Client: My target is a bacterial acid phosphatase: MTLLYLVRHGQTEWSKSGQHTSFTDLDLTEHGVKQATALRERLDPSEFGLVLTSPRMRARKTAELAGFTDYEVTDDLQEWNYGDYEGKTSAQIREDHHGWRLWFNGVPNGETADQVRERLTRVVHRVRASGVDKAICFGHGHASRVLALCWMDFPLIFGQAFPLEVASISILGREKESWAMLRWNS

My starting design is a 69-residue minibinder: SNLTAIEEMGLKYTKYMKKQGYSDEEIAKRLKVLMNFDDDALRKLLEEESDEKLEEIFKAFIINYDANN

In silico complex, binder last:
Amino acid sequence: MTLLYLVRHGQTEWSKSGQHTSFTDLDLTEHGVKQATALRERLDPSEFGLVLTSPRMRARKTAELAGFTDYEVTDDLQEWNYGDYEGKTSAQIREDHHGWRLWFNGVPNGETADQVRERLTRVVHRVRASGVDKAICFGHGHASRVLALCWMDFPLIFGQAFPLEVASISILGREKESWAMLRWNS
Amino acid sequence: SNLTAIEEMGLKYTKYMKKQGYSDEEIAKRLKVLMNFDDDALRKLLEEESDEKLEEIFKAFIINYDANN
């Protein structure tokens, strides 16, 4: 039964400042490079039969620094398109939209929650159909939370409750007959 | 009497955690995750999801809690 590893890319200037980053193609900070390189101690690329990454440089570079040299790029692993909120912090957004929360209020001129769910569900189906023992995805904070919710068939509002740090490793799999979270944000 | 959805979900989550062997103090700390949700969001979940699915959700809450505490 397939295990799915999720890796959020290493630190960027905007993950450090809290700015929402989707299509803005930022590089890793010096600290982010160290974080990504340290993943070599926790991951063995030879164990993974399917390796997927977001097209963003920060995700691809994290995979490469972690020792993964042979990966497939897929647009389905792109970060949530924040539309007009690209480059803003939550505090800046809340100046004009008091109490704003992504999971409940969405974004103007970006992706809806259903659009993000739809493409991450394709990733779930791809992994499950692959027949490999272990798959790994290099991606982003909000997209990885949606992917986990899709894996477990949970309502998307639960993404609010599952914070995910840069360069963390999470593991999805099965427990008995249920699609399950086995490790989160470690 | 009519319970709010937060109270109903809290009772179900408490029952699950007692079955898993958690103390009252440990349960009270973990119940705080429910404050992330509006009552109407939890109501829809209670109406639409099986008890089996709710227990899967409760397990994920515990995994997330343990990772952060």

Where do they meet?

Consultant: At a hydrophobic target patch around Phe154, Pro155, Ile157, Phe158, Phe162 and Met181, bordered by Arg101 and Glu175. Residues I number above 100 are the target's; the rest are the binder's. All structures and binding effects here are computed estimates, not measurements.

Client: In the first round, Ala60, in the binder's fourth helix, touches Phe154, Phe162 and Met181. Any binding penalty from Ala60→Leu?

Consultant: Yes, a large predicted penalty. No reliable complex emerges, perhaps because leucine overfills a tight space.

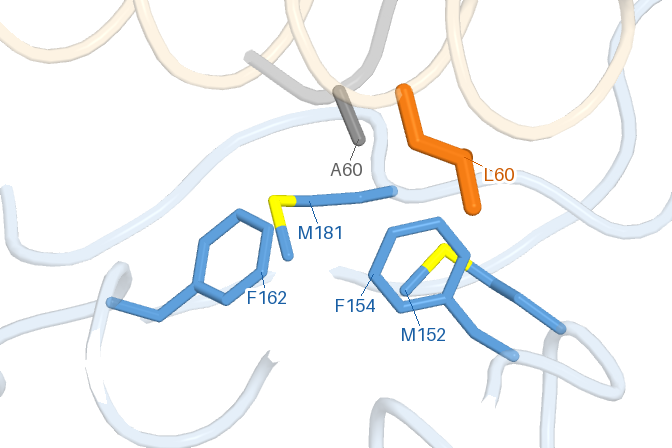
Ala60→Leu, with the old side chain gray, the new one orange, and target Phe154, Phe162 and Met181 blue. In every panel, a dashed line is a polar contact in that particular model; the text goes by what most predictions agree on, which may be fewer bonds.

Client: Asn36, in helix 2, touches Gln160 and hydrogen-bonds through backbone to Arg101; Ala41, in helix 3, grazes Ile157. Does Asn36→Leu with Ala41→Ser bind more tightly?

Consultant: Yes, more tightly in the prediction, so this becomes the parent sequence, the base until something beats it. Leu36 keeps both contacts and adds Ala161, Ser41 brushes Phe104 and Ile157, and Asp38 loses its salt bridge to Arg101. Extra hydrophobic contact may help, but neither replacement is isolated.

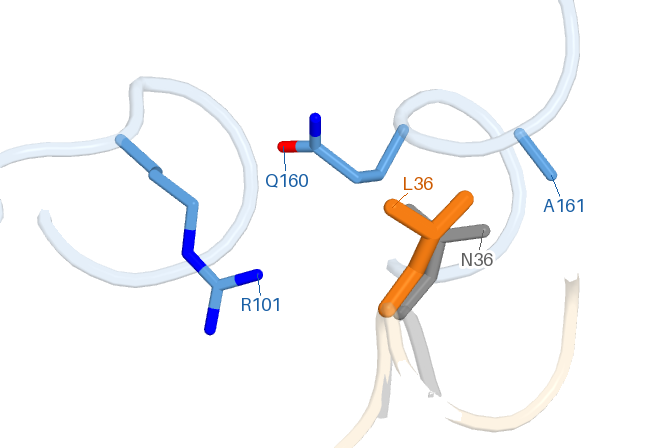
Asn36→Leu beside target Arg101, Gln160 and Ala161.

Client: Val33, in helix 2, just reaches Ala161. Does Val33→Lys weaken or strengthen binding?

Consultant: It greatly weakens predicted binding. Lys33 hydrogen-bonds to Ala161's backbone while Asn64 loses its own bond there. Leu36 trades packing against Gln160 for a backbone hydrogen bond, and Ala60 leaves Met181. Lysine seems to unsettle the surrounding fit.

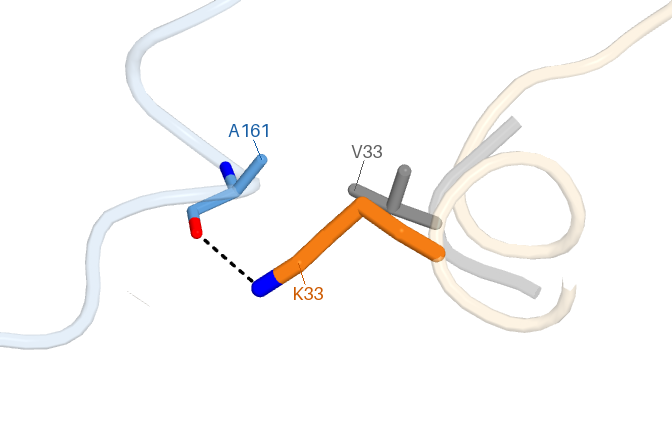
Val33→Lys beside target Ala161.

Client: Ile57, in helix 4, rests against Phe154 and Phe158. What is the expected outcome of Ile57→Gln?

Consultant: Probably much diminished binding. The binder's predicted placement becomes uncertain; a polar amide likely suits these rings poorly.

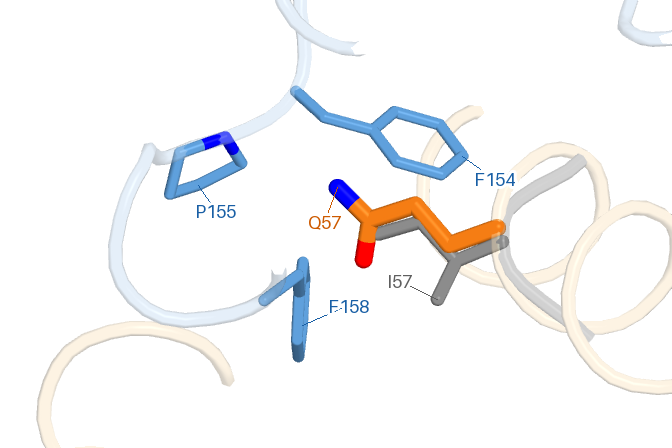
Ile57→Gln beside target Phe154, Pro155 and Phe158.

Client: Back to Ala60, against Phe154, Phe162 and Met181. Any penalty from Ala60→Arg?

Consultant: Yes, a heavy computed penalty, with no dependable binding mode. Arginine presumably forces both bulk and charge into a small nonpolar space.

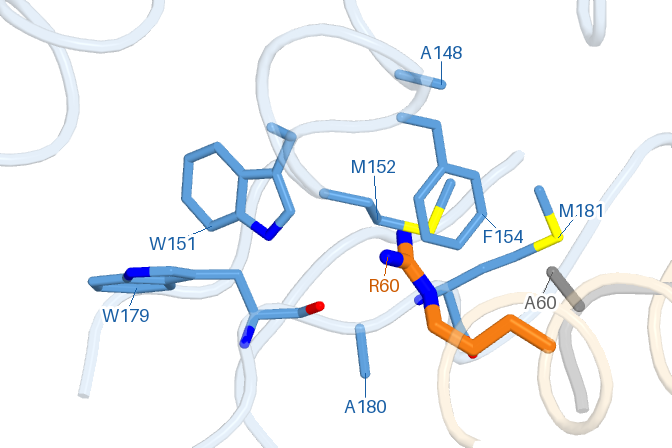
Ala60→Arg laid onto the parent's pose, near target Met152, Phe154 and Met181.

Client: Ile63, in helix 4, lies against Met181 and Arg183. Does the Ile63→Phe variant bind more tightly than the parent sequence?

Consultant: No, it is predicted to bind far less tightly. It has no convincing position on the target, possibly because the rigid ring cannot fit where isoleucine does.

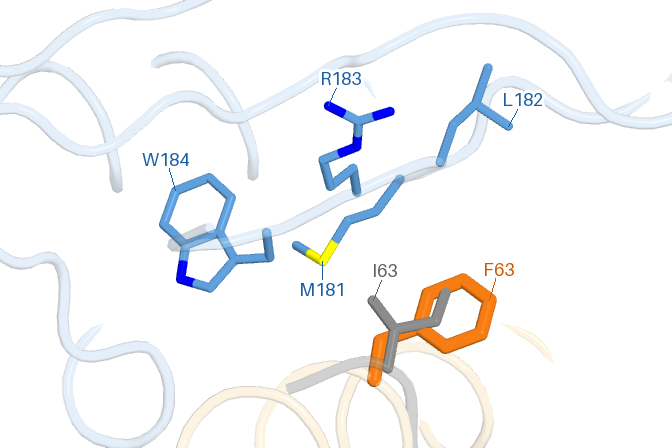
Ile63→Phe beside target Met181, Arg183 and Trp184.

Client: Neighboring Asn64 hydrogen-bonds to Ala161's backbone and touches Phe162 and Trp184. Does Asn64→Met weaken or strengthen binding?

Consultant: It sharply weakens modelled binding. Methionine touches all three plus Met181 but loses the hydrogen bond. Ala60 and Phe61 also leave Phe162, and Leu36 leaves Gln160, suggesting that the bond helps position the binder.

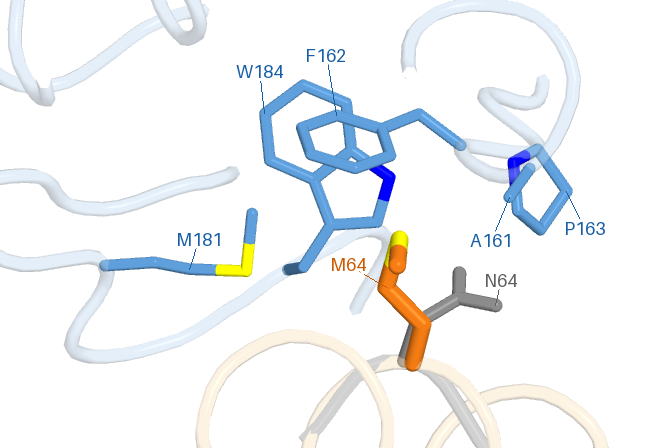
Asn64→Met beside target Ala161, Phe162, Met181 and Trp184.

Client: The next round returns to Ala60, among Phe154, Phe162 and Met181. What should I expect from Ala60→Tyr?

Consultant: Expect much diminished binding, with no trustworthy arrangement of the pair. Aliphatic, charged and aromatic replacements all fare badly here, which points to size as the problem.

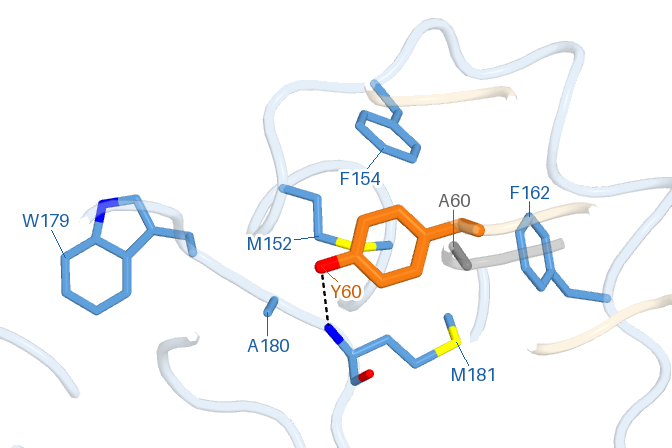
Ala60→Tyr beside target Phe154, Phe162 and Met181.

Client: Any penalty from Asn64→Tyr, where asparagine bonds to Ala161 and meets Phe162 and Trp184?

Consultant: Yes, a severe predicted one, and the complex is too uncertain to read contacts from. Tyrosine can donate a hydrogen bond, but is likely too long to reproduce asparagine's.

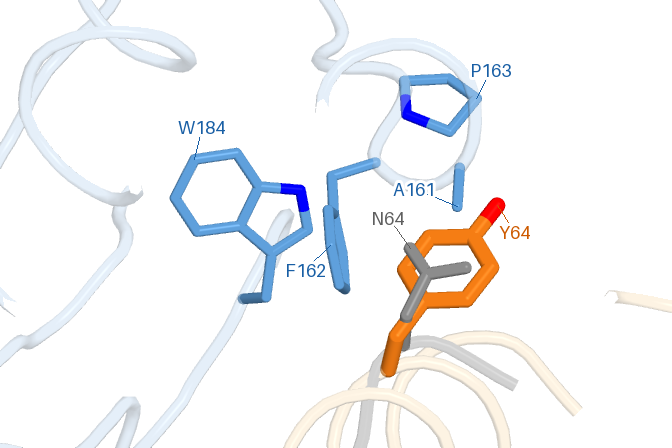
Asn64→Tyr beside target Ala161, Phe162 and Trp184.

Client: Lys44, in helix 3, has no consistent contact with the target. Does the Lys44→Glu variant bind more tightly?

Consultant: Yes, more tightly as modelled, and it becomes the parent sequence. Glutamate has no regular partner on the target either, so contacts don't explain the gain. The change in overall charge might matter.

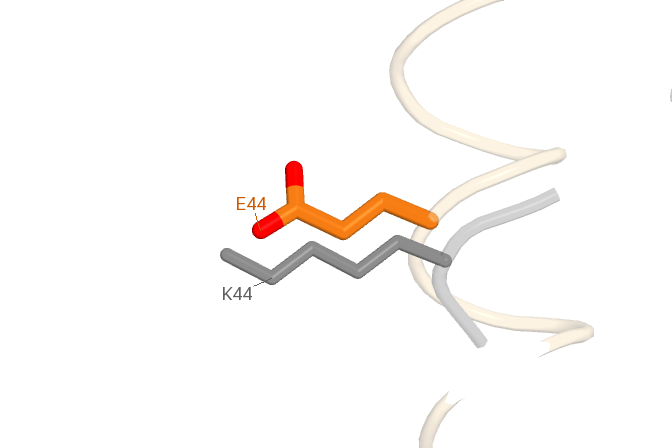
Lys44→Glu, with no target residue close enough to draw.

Client: Phe61, in helix 4, sits against Phe158, Ala161 and Phe162. Does Phe61→Val weaken or strengthen binding?

Consultant: It weakens computed binding drastically, leaving the binder's position unresolved. Valine is probably too short to fill the space the ring occupies.

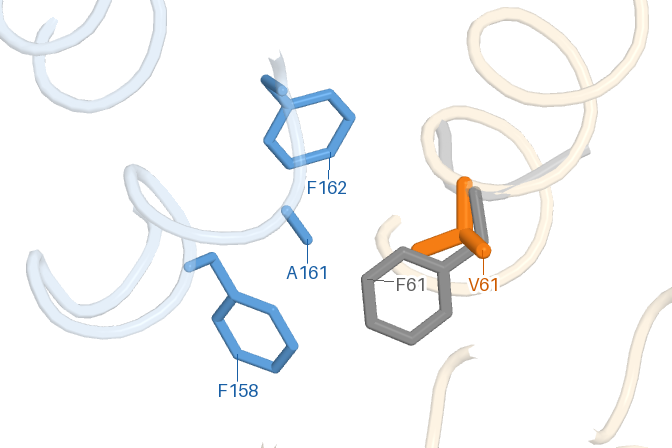
Phe61→Val beside target Phe158, Ala161 and Phe162.

Client: Leu45, in helix 3, touches Pro155, Ile157 and Phe158. What is the expected outcome of Leu45→Val?

Consultant: Greatly improved binding is predicted, making this the parent sequence. Valine keeps Pro155 and Phe158 but gives up Ile157, while Leu42 now reaches Phe158 and Asp38 regains its salt bridge with Arg101. The shorter side chain may let its neighbors settle closer.

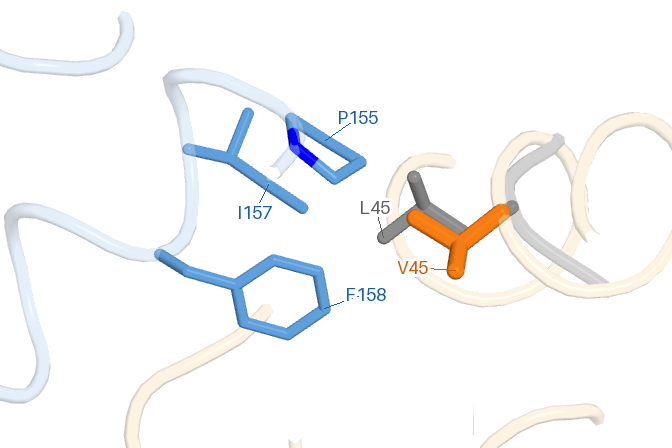
Leu45→Val beside target Pro155, Ile157 and Phe158.

Client: This round pairs Phe37→Ile with Phe61→Val. Phe37, in a loop, touches Ile157, Phe158 and Ala161; Phe61 touches Phe158, Ala161 and Phe162. Any penalty?

Consultant: Yes, a large modelled penalty. Ile37 loses Ala161, and Val61 only skims Phe162. Val33 and Ser41 settle against Ala161 and Ile157 respectively, but the Asp38 salt bridge and Leu42's contact disappear. Since Phe61→Val is damaging alone, I cannot say what Phe37→Ile contributes.

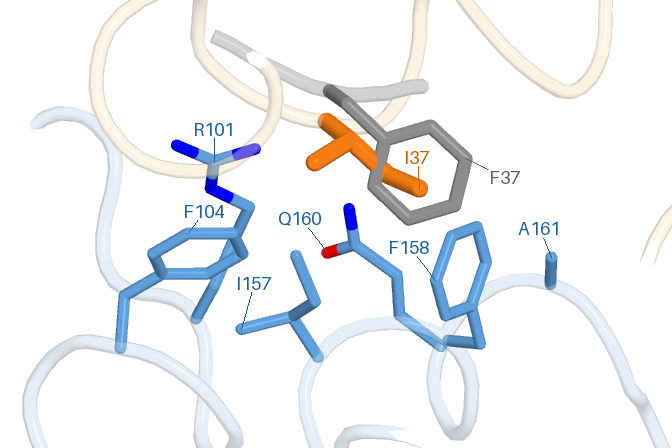
Phe37→Ile beside target Ile157, Phe158 and Ala161.

Client: Glu56, in helix 4, leans on Phe154 and hydrogen-bonds to Ser178. Does the Glu56→Gln variant bind more tightly?

Consultant: No, about as tightly in the prediction, so the parent sequence stays. Glutamine keeps both interactions, and Ser41 gains packing against Ile157. The charge appears dispensable, since an amide can also bond to serine.

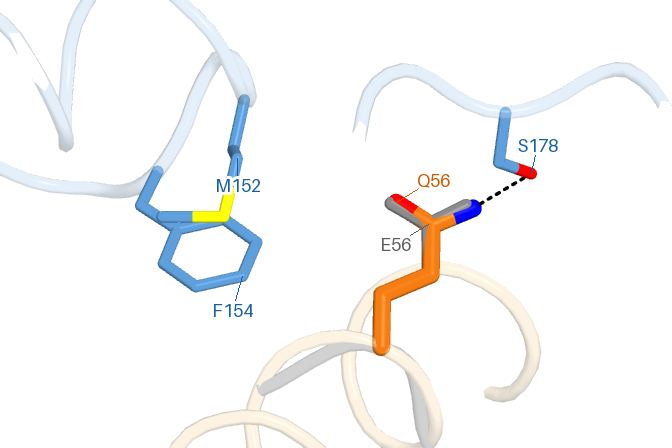
Glu56→Gln beside target Met152, Phe154 and Ser178.

Client: In the loops, Asp38 pairs with Arg101 and Glu49 rests on Pro155. Does Asp38→Leu with Glu49→Asp weaken or strengthen binding?

Consultant: It weakens predicted binding severely, and no credible complex results. Leucine cannot form the salt bridge, and the shorter aspartate may miss Pro155; either could be responsible.

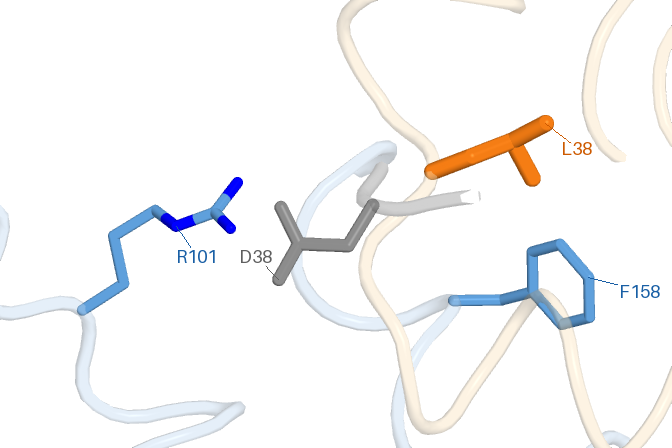
Asp38→Leu laid onto the parent's pose, near target Arg101 and Phe158.

Client: Leu36 contacts Arg101, Gln160 and Ala161, and Ile57 contacts Phe154 and Phe158. What should I expect from a round combining Leu36→Phe and Ile57→Met?

Consultant: Expect much diminished binding. Both positions keep their partners, Met57 adds Pro155, and Lys53 reaches Asp153. However, Asp38 parts from Arg101, Leu42 from Phe158, and Glu49 from Pro155. The new shapes may shift the binder, though their effects can't be separated.

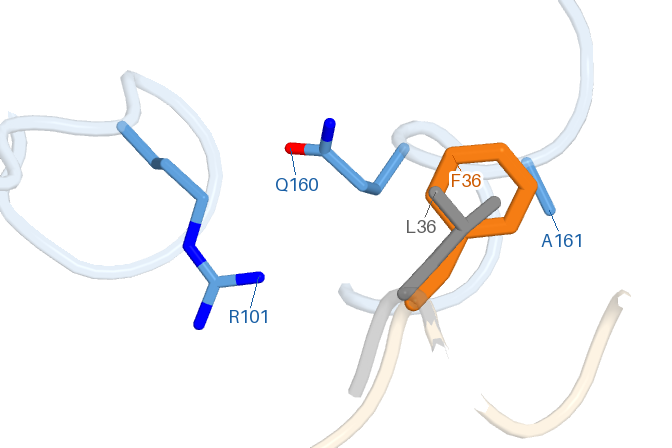
Leu36→Phe beside target Arg101, Gln160 and Ala161.

Client: Asp38 has its salt bridge to Arg101, and Val45 touches Pro155 and Phe158. Any penalty from Asp38→Asn with Val45→Ile?

Consultant: Yes, a computed penalty. Asn38 loses the bridge and merely brushes Phe104, while Ile45 adds Ile157. The missing charge, the extra bulk or both could explain it.

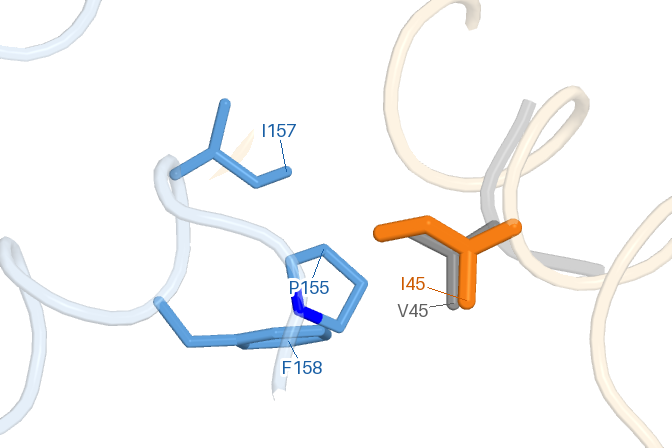
Val45→Ile beside target Pro155, Ile157 and Phe158.

Client: Which design comes out best overall?

Consultant: The one carrying Asn36→Leu, Ala41→Ser, Lys44→Glu and Leu45→Val. It has a confidently modelled interface and is predicted to bind far better than the start: SNLTAIEEMGLKYTKYMKKQGYSDEEIAKRLKVLMLFDDDSLREVLEEESDEKLEEIFKAFIINYDANN

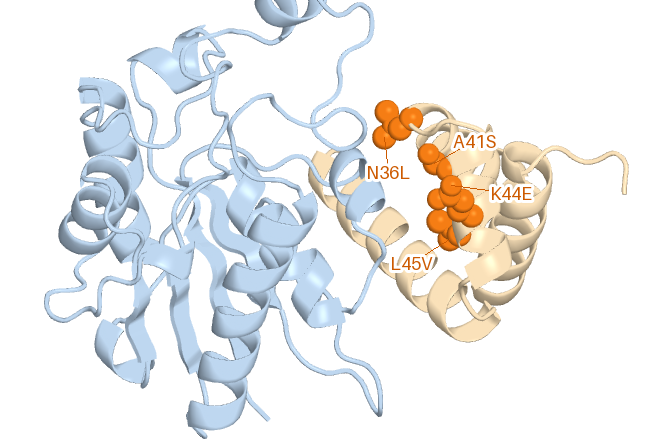
The whole final complex, with the target pale blue, the binder pale orange, and side chains that differ from the start as orange spheres.

Client: So what does this target want from a binder?

Consultant: The predictions favor a closely fitted hydrophobic face over Phe154, Phe158, Phe162 and Met181. Helix 4 supplies nonpolar Ile57, tiny Ala60, aromatic Phe61 and aliphatic Ile63. Leu36, Phe37, Leu42 and a compact Val45 extend that face over the patch from Pro155 to Ala161.

Around it, they favor polar partners: Asn64 for Ala161's backbone, acidic Asp38 for Arg101, and glutamate or glutamine at 56 for Ser178. Lys53 bonds to Met152's backbone and Lys59 pairs with Glu175, though neither is varied. Away from the contacts, glutamate is preferred to lysine at 44.

They argue against bulk at 60, a ring at 63, a polar side chain at 57, a small one at 61, lysine at 33, and trading Asn64's hydrogen bond for more hydrophobic contact.